Tuning a nanobody against bacterial holo-[acyl-carrier-protein] synthase

The target is bacterial holo-[acyl-carrier-protein] synthase, the enzyme that attaches the phosphopantetheine arm to acyl carrier protein. The site is a mostly helical surface where exposed hydrophobic side chains sit among polar and charged ones.

Target sequence: MNKFKIGSDICSIERVNSVWTKYGERFLDKVLTAGEKKYVLSVKPEDAASKIAARFAAKEATVKALGTGFRGVSFQEIEVVRKPSGEPSLKLSGRAAELQRQLNLQAFELTISHEREYAIAFVLGYGMTESIVKQTPDTDS

Starting nanobody: DVQLQESGGGLVQAGGSLRLSCAASGSIFNIPYAGWWRQAPGKEREFVARILKSGSTLLADSVKGRFTISIDSAENTLALQMNRLKPEDTAVYYCFAYSRNVYWGQGTQVTVSS

Backbone model:
Amino acid sequence: MNKFKIGSDICSIERVNSVWTKYGERFLDKVLTAGEKKYVLSVKPEDAASKIAARFAAKEATVKALGTGFRGVSFQEIEVVRKPSGEPSLKLSGRAAELQRQLNLQAFELTISHEREYAIAFVLGYGMTESIVKQTPDTDS
Amino acid sequence: DVQLQESGGGLVQAGGSLRLSCAASGSIFNIPYAGWWRQAPGKEREFVARILKSGSTLLADSVKGRFTISIDSAENTLALQMNRLKPEDTAVYYCFAYSRNVYWGQGTQVTVSS
């Protein structure tokens, strides 16, 4: 039987714009990886706040799927990376990656949507539990 | 409110150099984030360089090692030093500044002849 963990988050773009412009790089360095910071500050400047909000929402959604909050997991351990297609995906490291393994989650799927005021992220973690795999009766072949 | 004016564009032979300047006027120029984009004929606008209040810079891969971005705080200007210019660098160059809103200059033409 497959195991599924789901998380979602909605993030205000205007609130992010306010915080990022007030605190500058200190806010970005707290929330974003170096790779994410490089990306969001190389898109059209009108889109920077929405891209930051999307990354924040994706990290929150991932933590919700892991079920632990950010205690012992940092924002930098959950990285939104871009595939060659431009599609977003997740790369976990450190404690976040350890929790993924402990939960027997083989992969995460990420989708992001936004409009003028909000960015939304949905995360699906999935895998197989060890005990369920051993007892799957449909695998006679 | 910030008004931006580019200068320093023009015609130059391949291998040559130009220095673009972007002067801020009107409202106080707040520089947590500023930079340059360019648009070649028939193409979309593309990132060239940006600079942060800390002095941290990022250049597009296509110009890395050839272009340098800087701020002159005393003159309240943003500069782009362009060396070893290639015909592919031919474009209208736009400066921008990000505060709470984005402010753009009107652009300056750079033409690199072979």
């Amino acid at each position: 039987m497959n195991k599924f963990k789901i998380g979602s988050d909605i993030c205000s773009i205007e609130r992010v714009n306010s915080v990022w412009t007030k605190y500058g790089e200190r806010f970005l360095d707290k929330v974003l990886t170096a790779g994410e910071k490089k990306y969001v500050l190389s898109v059209k400047p009108e889109d920077a706040a929405s891209k930051i909000a999307a990354r924040f929402a994706a990290k929150e959604a991932t933590v919700k799927a892991l079920g632990t909050g950010f205690r012992g997991v940092s924002f930098q351990e959950i990285e939104v990376v871009r595939k060659p297609s431009g599609e977003p995906s997740l790369k976990l490291s450190g404690r976040a990656a350890e929790l993924q393994r402990q939960l027997n989650l083989q992969a995460f799927e990420l989708t992001i949507s936004h409009e003028r005021e909000y960015a939304i992220a949905f995360v699906l973690g999935y895998g197989m539990t060890e005990s369920i795999v051993k007892q799957t009766p449909d695998t006679d072949s | 409110d910030v008004q931006l004016q580019e200068s320093g564009g023009g015609l130059v032979q391949a291998g040559g150099s130009l220095r673009l300047s972007c002067a801020a006027s009107g409202s106080i120029f707040n520089i947590p984030y500023a930079g340059w984009w360019r648009q070649a004929p028939g193409k979309e606008r593309e990132f060239v360089a940006r600079i942060l209040k800390s002095g941290s810079t990022l250049l597009a891969d296509s110009v890395k090692g050839r272009f340098t971005i800087s701020i002159d705080s005393a003159e309240n200007t943003l500069a782009l030093q362009m060396n070893r210019l290639k015909p592919e660098d031919t474009a209208v160059y736009y400066c921008f500044a990000y505060s709470r809103n984005v402010y753009w200059g009107q652009g300056t033409q750079v033409t690199v002849s072979s």

Numbering runs sequentially along each chain and follows no antibody scheme. All structures and effects on binding here are computed predictions, not laboratory measurements.

In the starting model, the binder's CDR3 reaches target E14, N17, S18, W20 and T21, and joins framework W37 and W104 around target P45. CDR1 rests on target W20 and L41, while CDR2 covers target E25, K38 and L41. Each step makes substitutions in the parent, meaning the best binder so far.

Step 1. F96I with S99V in CDR3 is predicted to strongly disfavor binding. In the parent, F96 lies against target P45 and S99 only grazes target T21. The variant cannot be placed reliably, so there are no new contacts to read. Aromatic rings stack well on proline, which may be what isoleucine lacks, but valine could also contribute.

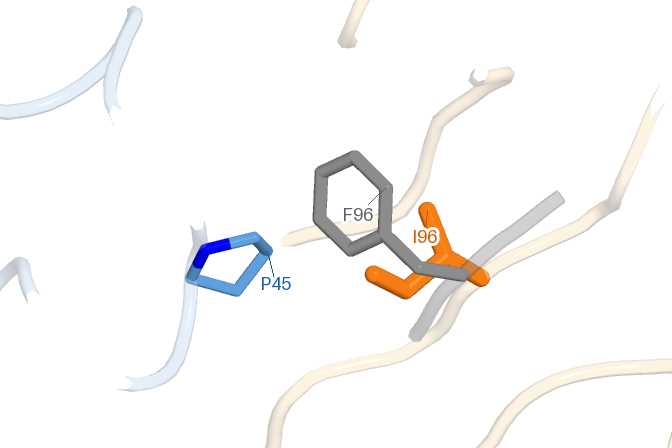
F96I beside target P45, with the old side chain gray, the new one orange and the target blue. The close-ups each come from a single predicted structure, whose polar contacts are dashed; some don't hold up in repeat predictions, and the text doesn't count them.

Step 2. When L52M and S54N are introduced in CDR2, the modelled complex is much weaker. Methionine still touches target E25 and L41, and asparagine keeps serine's hydrogen bond to E25. Farther off, binder Y98 leaves target P45, and the backbone hydrogen bond of binder R100 moves from target N17 to T21. These shifts do not readily explain so large a loss.

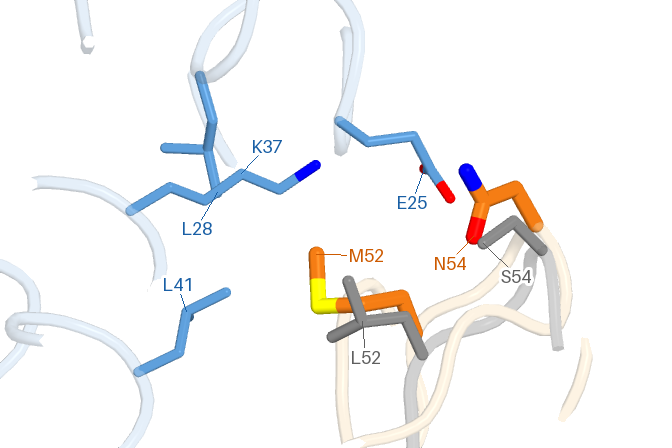
L52M and S54N with target E25, L28, K37 and L41.

Step 3. Following F96L and S99N, the complex is predicted to be far less stable, and no dependable pose emerges. The ring against target P45 has again become an aliphatic side chain, hinting that hydrophobicity alone is insufficient there. However, S99 has also changed both times.

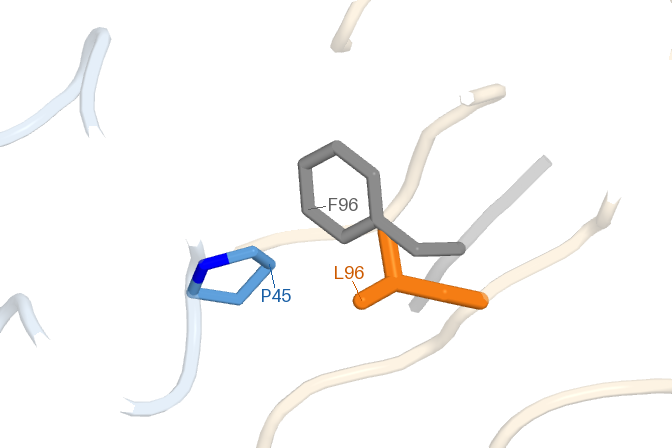
F96L beside target P45.

Step 4. F96W and Y98R, placed in the parent's CDR3, leave computed binding about where it was, so the parent stays. Tryptophan keeps an aromatic face on target P45. Arginine gives up tyrosine's contact with that proline, but lies on target W20 and hydrogen bonds to target N17 and T21. A long side chain ending in hydrogen bond donors seems able to do tyrosine's job.

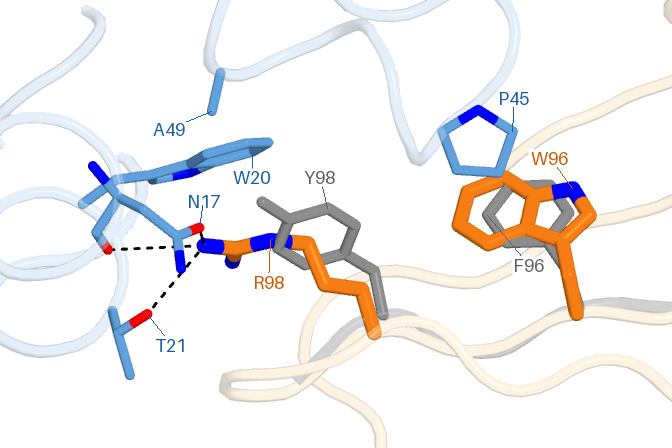
Y98R and F96W with target N17, W20, T21 and P45.

Step 5. The expected effect of R100E and V102G in CDR3 is that binding gets much weaker. The parent's R100 forms a salt bridge with target E14 and hydrogen bonds to target N17 and S18, while V102 covers target P45 and E46. The variant has no trustworthy pose, but glutamate plausibly repels E14, and glycine has no side chain to pack.

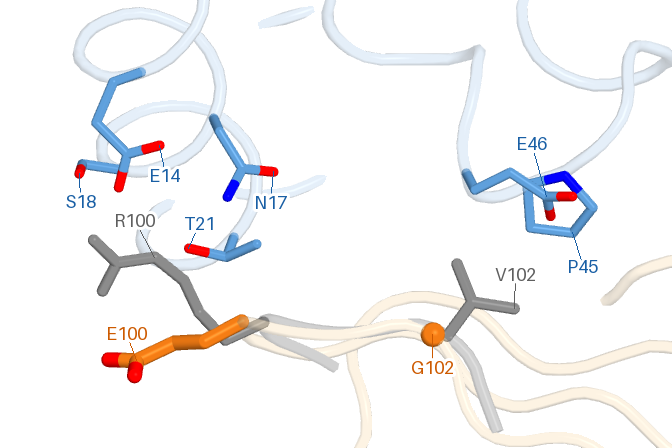
R100E and V102G with target E14, N17, S18, P45 and E46.

Step 6. With L52F and F96W in place, the binder is predicted to underperform the parent badly. W96 stays on target P45, and F52 adds target L28 and K37 to leucine's contacts. Meanwhile binder F47, L58 and Y98 lose target S42, K38 and P45, respectively. Since F96W is tolerated in step 4, the likelier cause is the bulk at 52 shifting the interface.

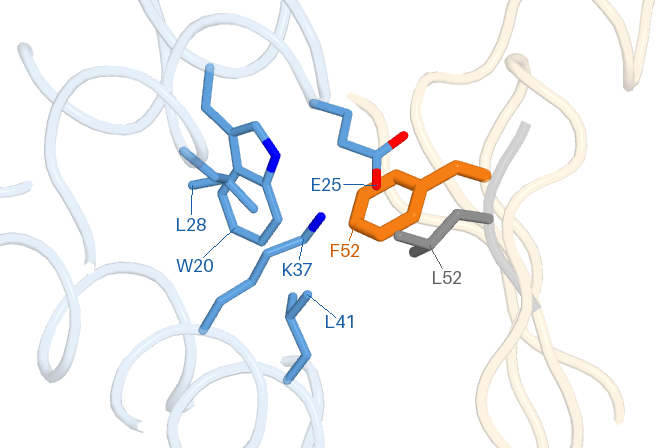
L52F among target W20, E25, L28, K37 and L41.

Step 7. S54Y with Y98V disfavors binding in the model. Tyrosine at 54 trades the hydrogen bond to target E25 for contact with target R26. Valine at 98 loses target N17 and W20 and only skims T21 and P45, presumably because it is too short. Either change could account for the drop.

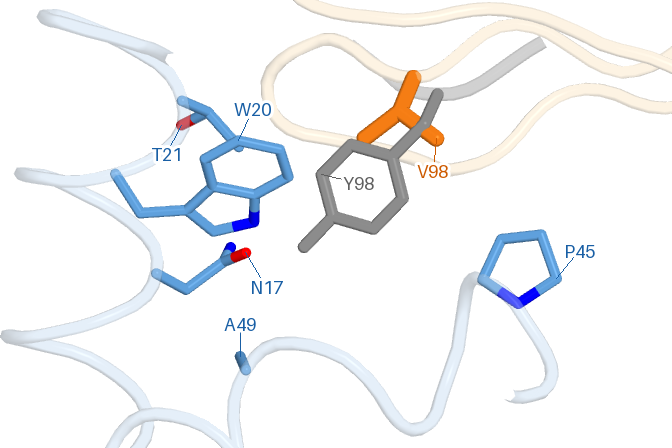
Y98V with target N17, W20, T21 and P45.

Step 8. When L52N and Y98V are introduced, the predicted complex is much weaker, with no well-defined pose. On top of the shortened side chain at 98, a polar amide replaces the leucine facing target L41, probably removing useful hydrophobic contact.

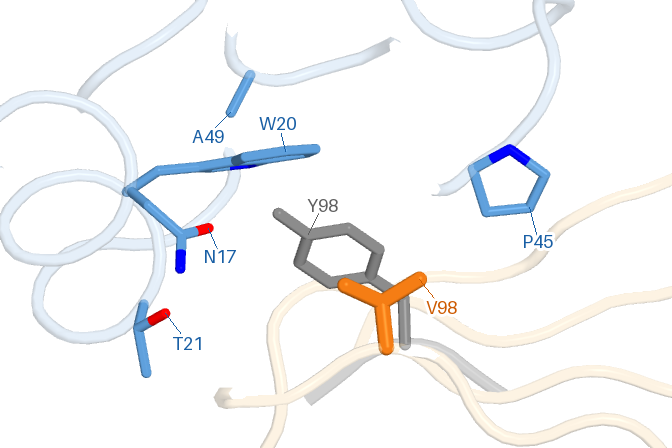
Y98V near target N17, W20, T21, P45 and A49.

Step 9. Following S99Q and V102Y in CDR3, the computed complex is far less stable, and its geometry is uncertain. Tyrosine may be too large for valine's place against target P45 and E46, though glutamine at 99, near target T21, cannot be ruled out.

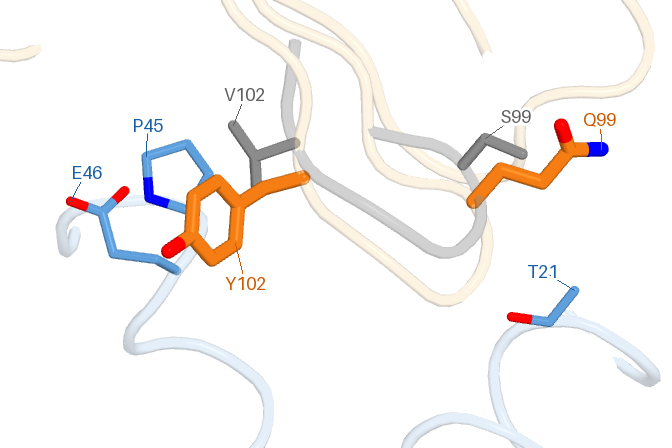
V102Y and S99Q with target T21, P45 and E46.

Step 10. Y33L in CDR1 and R100F in CDR3 shift predicted binding favorably, and this variant becomes the parent. Leucine keeps target W20 but releases target L41. Phenylalanine gives up the salt bridge and instead lies along target E14, N17 and S18, with the backbone hydrogen bond to N17 intact. Packing on the helix may make up for an exposed charge pair, but neither substitution can be credited alone.

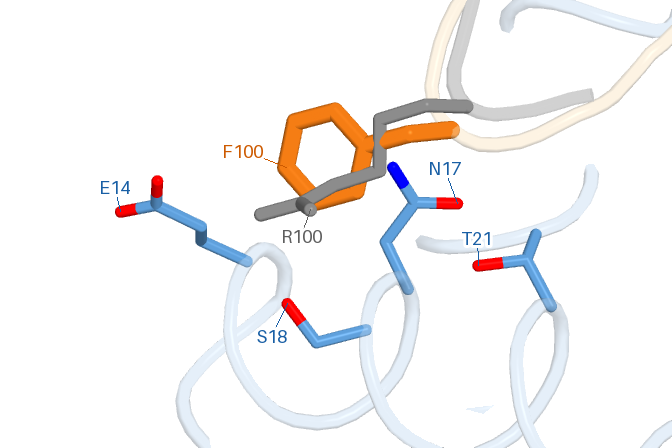
R100F with target E14, N17, S18 and T21.

Step 11. The expected effect of P32L in CDR1 and Y98K in CDR3 is stronger binding, and both are carried forward. Leucine touches target W20 and T21, as proline does in the parent. Lysine covers less of the target than tyrosine, yet keeps the hydrogen bond to N17 and contact with W20. Binder N30 and R50 gain hydrogen bonds to the target backbone at T21 and L41, respectively, so the benefit may come from the loops settling better.

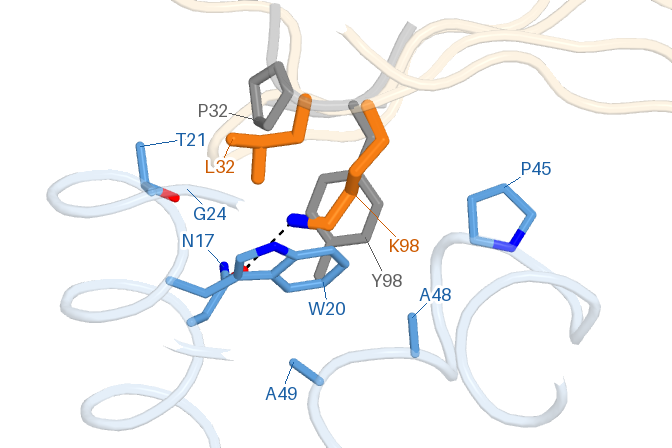
Y98K and P32L with target N17, W20, T21, G24 and P45.

Step 12. With S99R and F100R in place, the binder appears to match the parent in the model, and neither is kept. R99 merely brushes target T21. R100 restores the salt bridge to target E14, while binder N30 loses its hydrogen bond to target T21. Position 100 seems to accept either chemistry, another reason not to assign the gain in step 10 to phenylalanine.

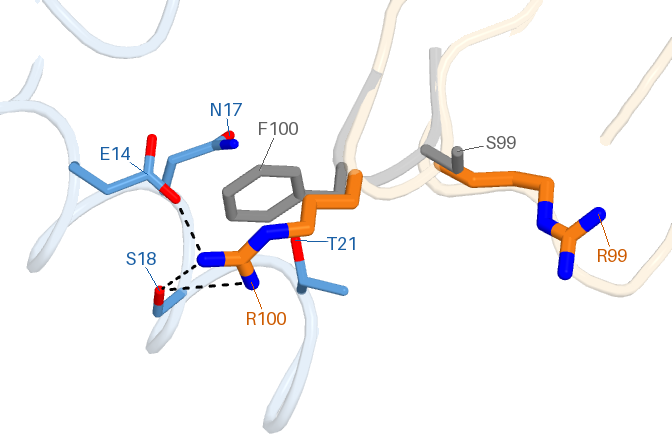
F100R and S99R with target E14, N17, S18 and T21.

Step 13. R50K with L52M in CDR2 is predicted to disfavor binding. Lysine retains the hydrogen bond to the target L41 backbone, and methionine retains target E25 and L41. The losses are indirect, with binder N30 and F47 leaving target T21 and S42. Both variants carrying L52M fare poorly, suggesting that leucine's branched shape matters, although it is never changed alone.

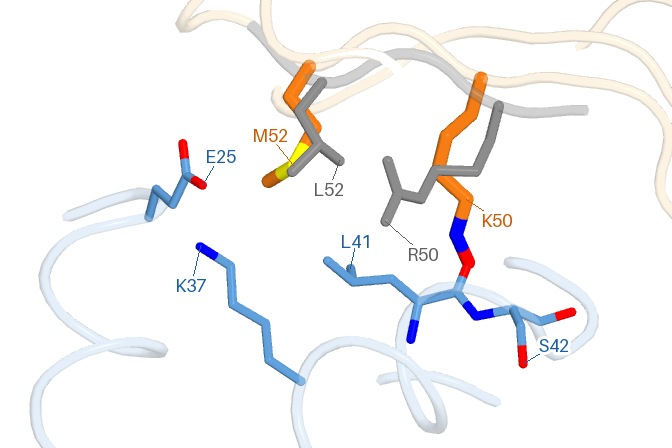
L52M and R50K with target E25, K37, L41 and S42.

Step 14. When L58D in CDR2 and K98F in CDR3 are introduced, the modelled complex is much weaker. Aspartate turns packing against target K38 into a salt bridge, but binder K64 now sits near that same positive charge. Phenylalanine keeps target W20 but cannot hydrogen bond to target N17, and binder R50 loses its hydrogen bond to target L41. The new charge pair apparently does not cover these costs.

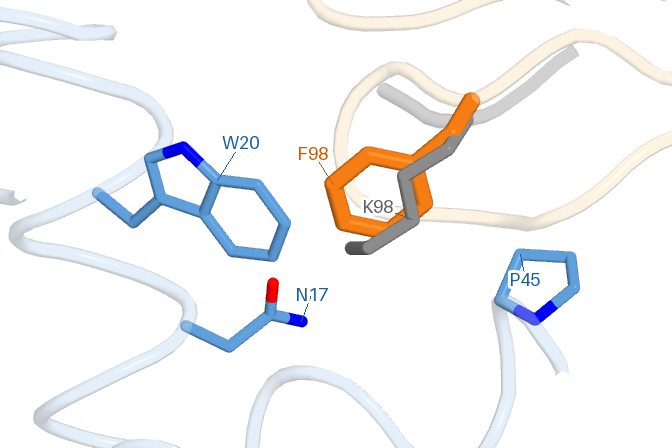
K98F with target N17, W20 and P45.

Step 15. Following L58Q and F100L, the complex is predicted to be about equally stable, so the parent stays. Glutamine still lies against target K38 and adds a hydrogen bond to its backbone. Leucine covers less of the helix but keeps target T21 and the backbone hydrogen bond to target N17. The changes at binder K64 and R50 seen in step 14 recur here, so they alone are unlikely to explain that loss.

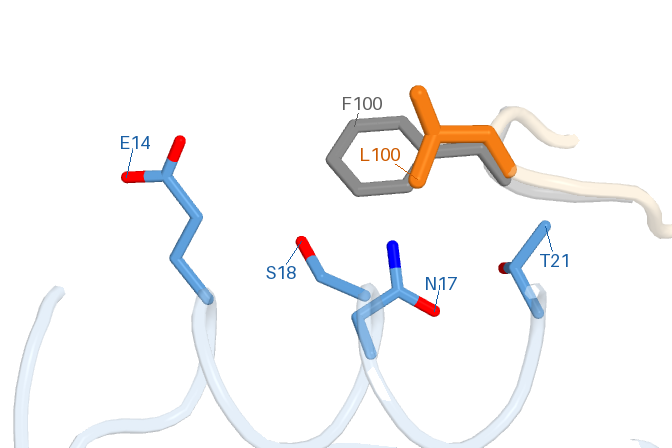
F100L with target E14, N17, S18 and T21.

Step 16. L33V in CDR1 and K53S in CDR2 leave computed binding roughly unchanged and are not adopted. Valine loses leucine's contact with target W20, and neither residue at 53 consistently reaches the target. Binder N30 and R50 also lose their hydrogen bonds to the target backbone, which suggests these are dispensable and do not fully explain step 11.

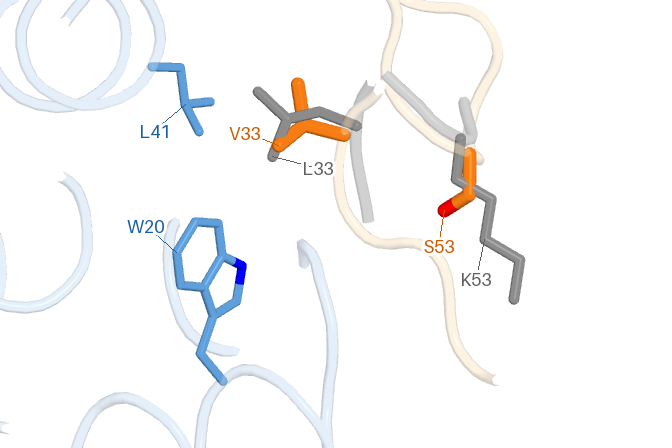
L33V and K53S with target W20 and L41.

The best design overall comes from step 11. It carries P32L, Y33L, Y98K and R100F, has a confidently modelled interface, and is predicted to bind far better than the start.

Final sequence: DVQLQESGGGLVQAGGSLRLSCAASGSIFNILLAGWWRQAPGKEREFVARILKSGSTLLADSVKGRFTISIDSAENTLALQMNRLKPEDTAVYYCFAKSFNVYWGQGTQVTVSS

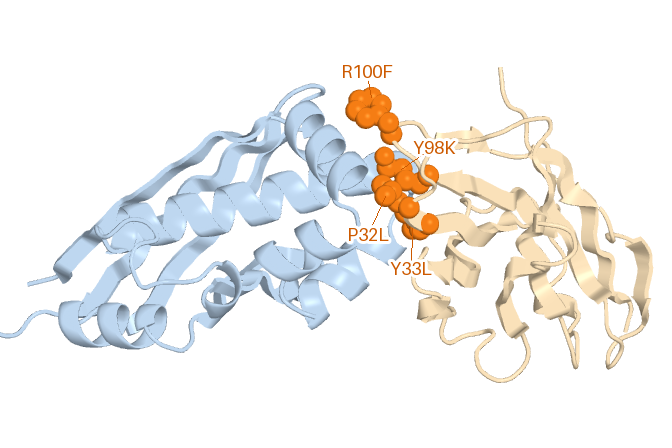
The final complex, with the target pale blue, the binder pale orange and side chains that differ from the start as orange spheres.

For this target, the predictions favor a long side chain at binder position 98 that can both lie on target W20 and hydrogen bond to target N17. Lysine, arginine and tyrosine qualify, whereas variants with valine or phenylalanine lose ground. Leucines at 32 and 33 cover target W20 in the best design, though valine is tolerated at 33. Position 100 accepts phenylalanine, leucine or arginine, each keeping the backbone hydrogen bond to target N17.

Around target P45, the models favor an aromatic residue at 96 and valine at 102, alongside framework W104, which is never varied. In CDR2 they favor leucine at 52 against target L41, serine at 54 for target E25, and leucine or glutamine at 58 along target K38. They argue against acidic residues at 58 or 100, aliphatic ones at 96, glycine or tyrosine at 102, and methionine, phenylalanine or asparagine at 52. Because the substitutions all come in pairs, each of these single-position preferences is an inference.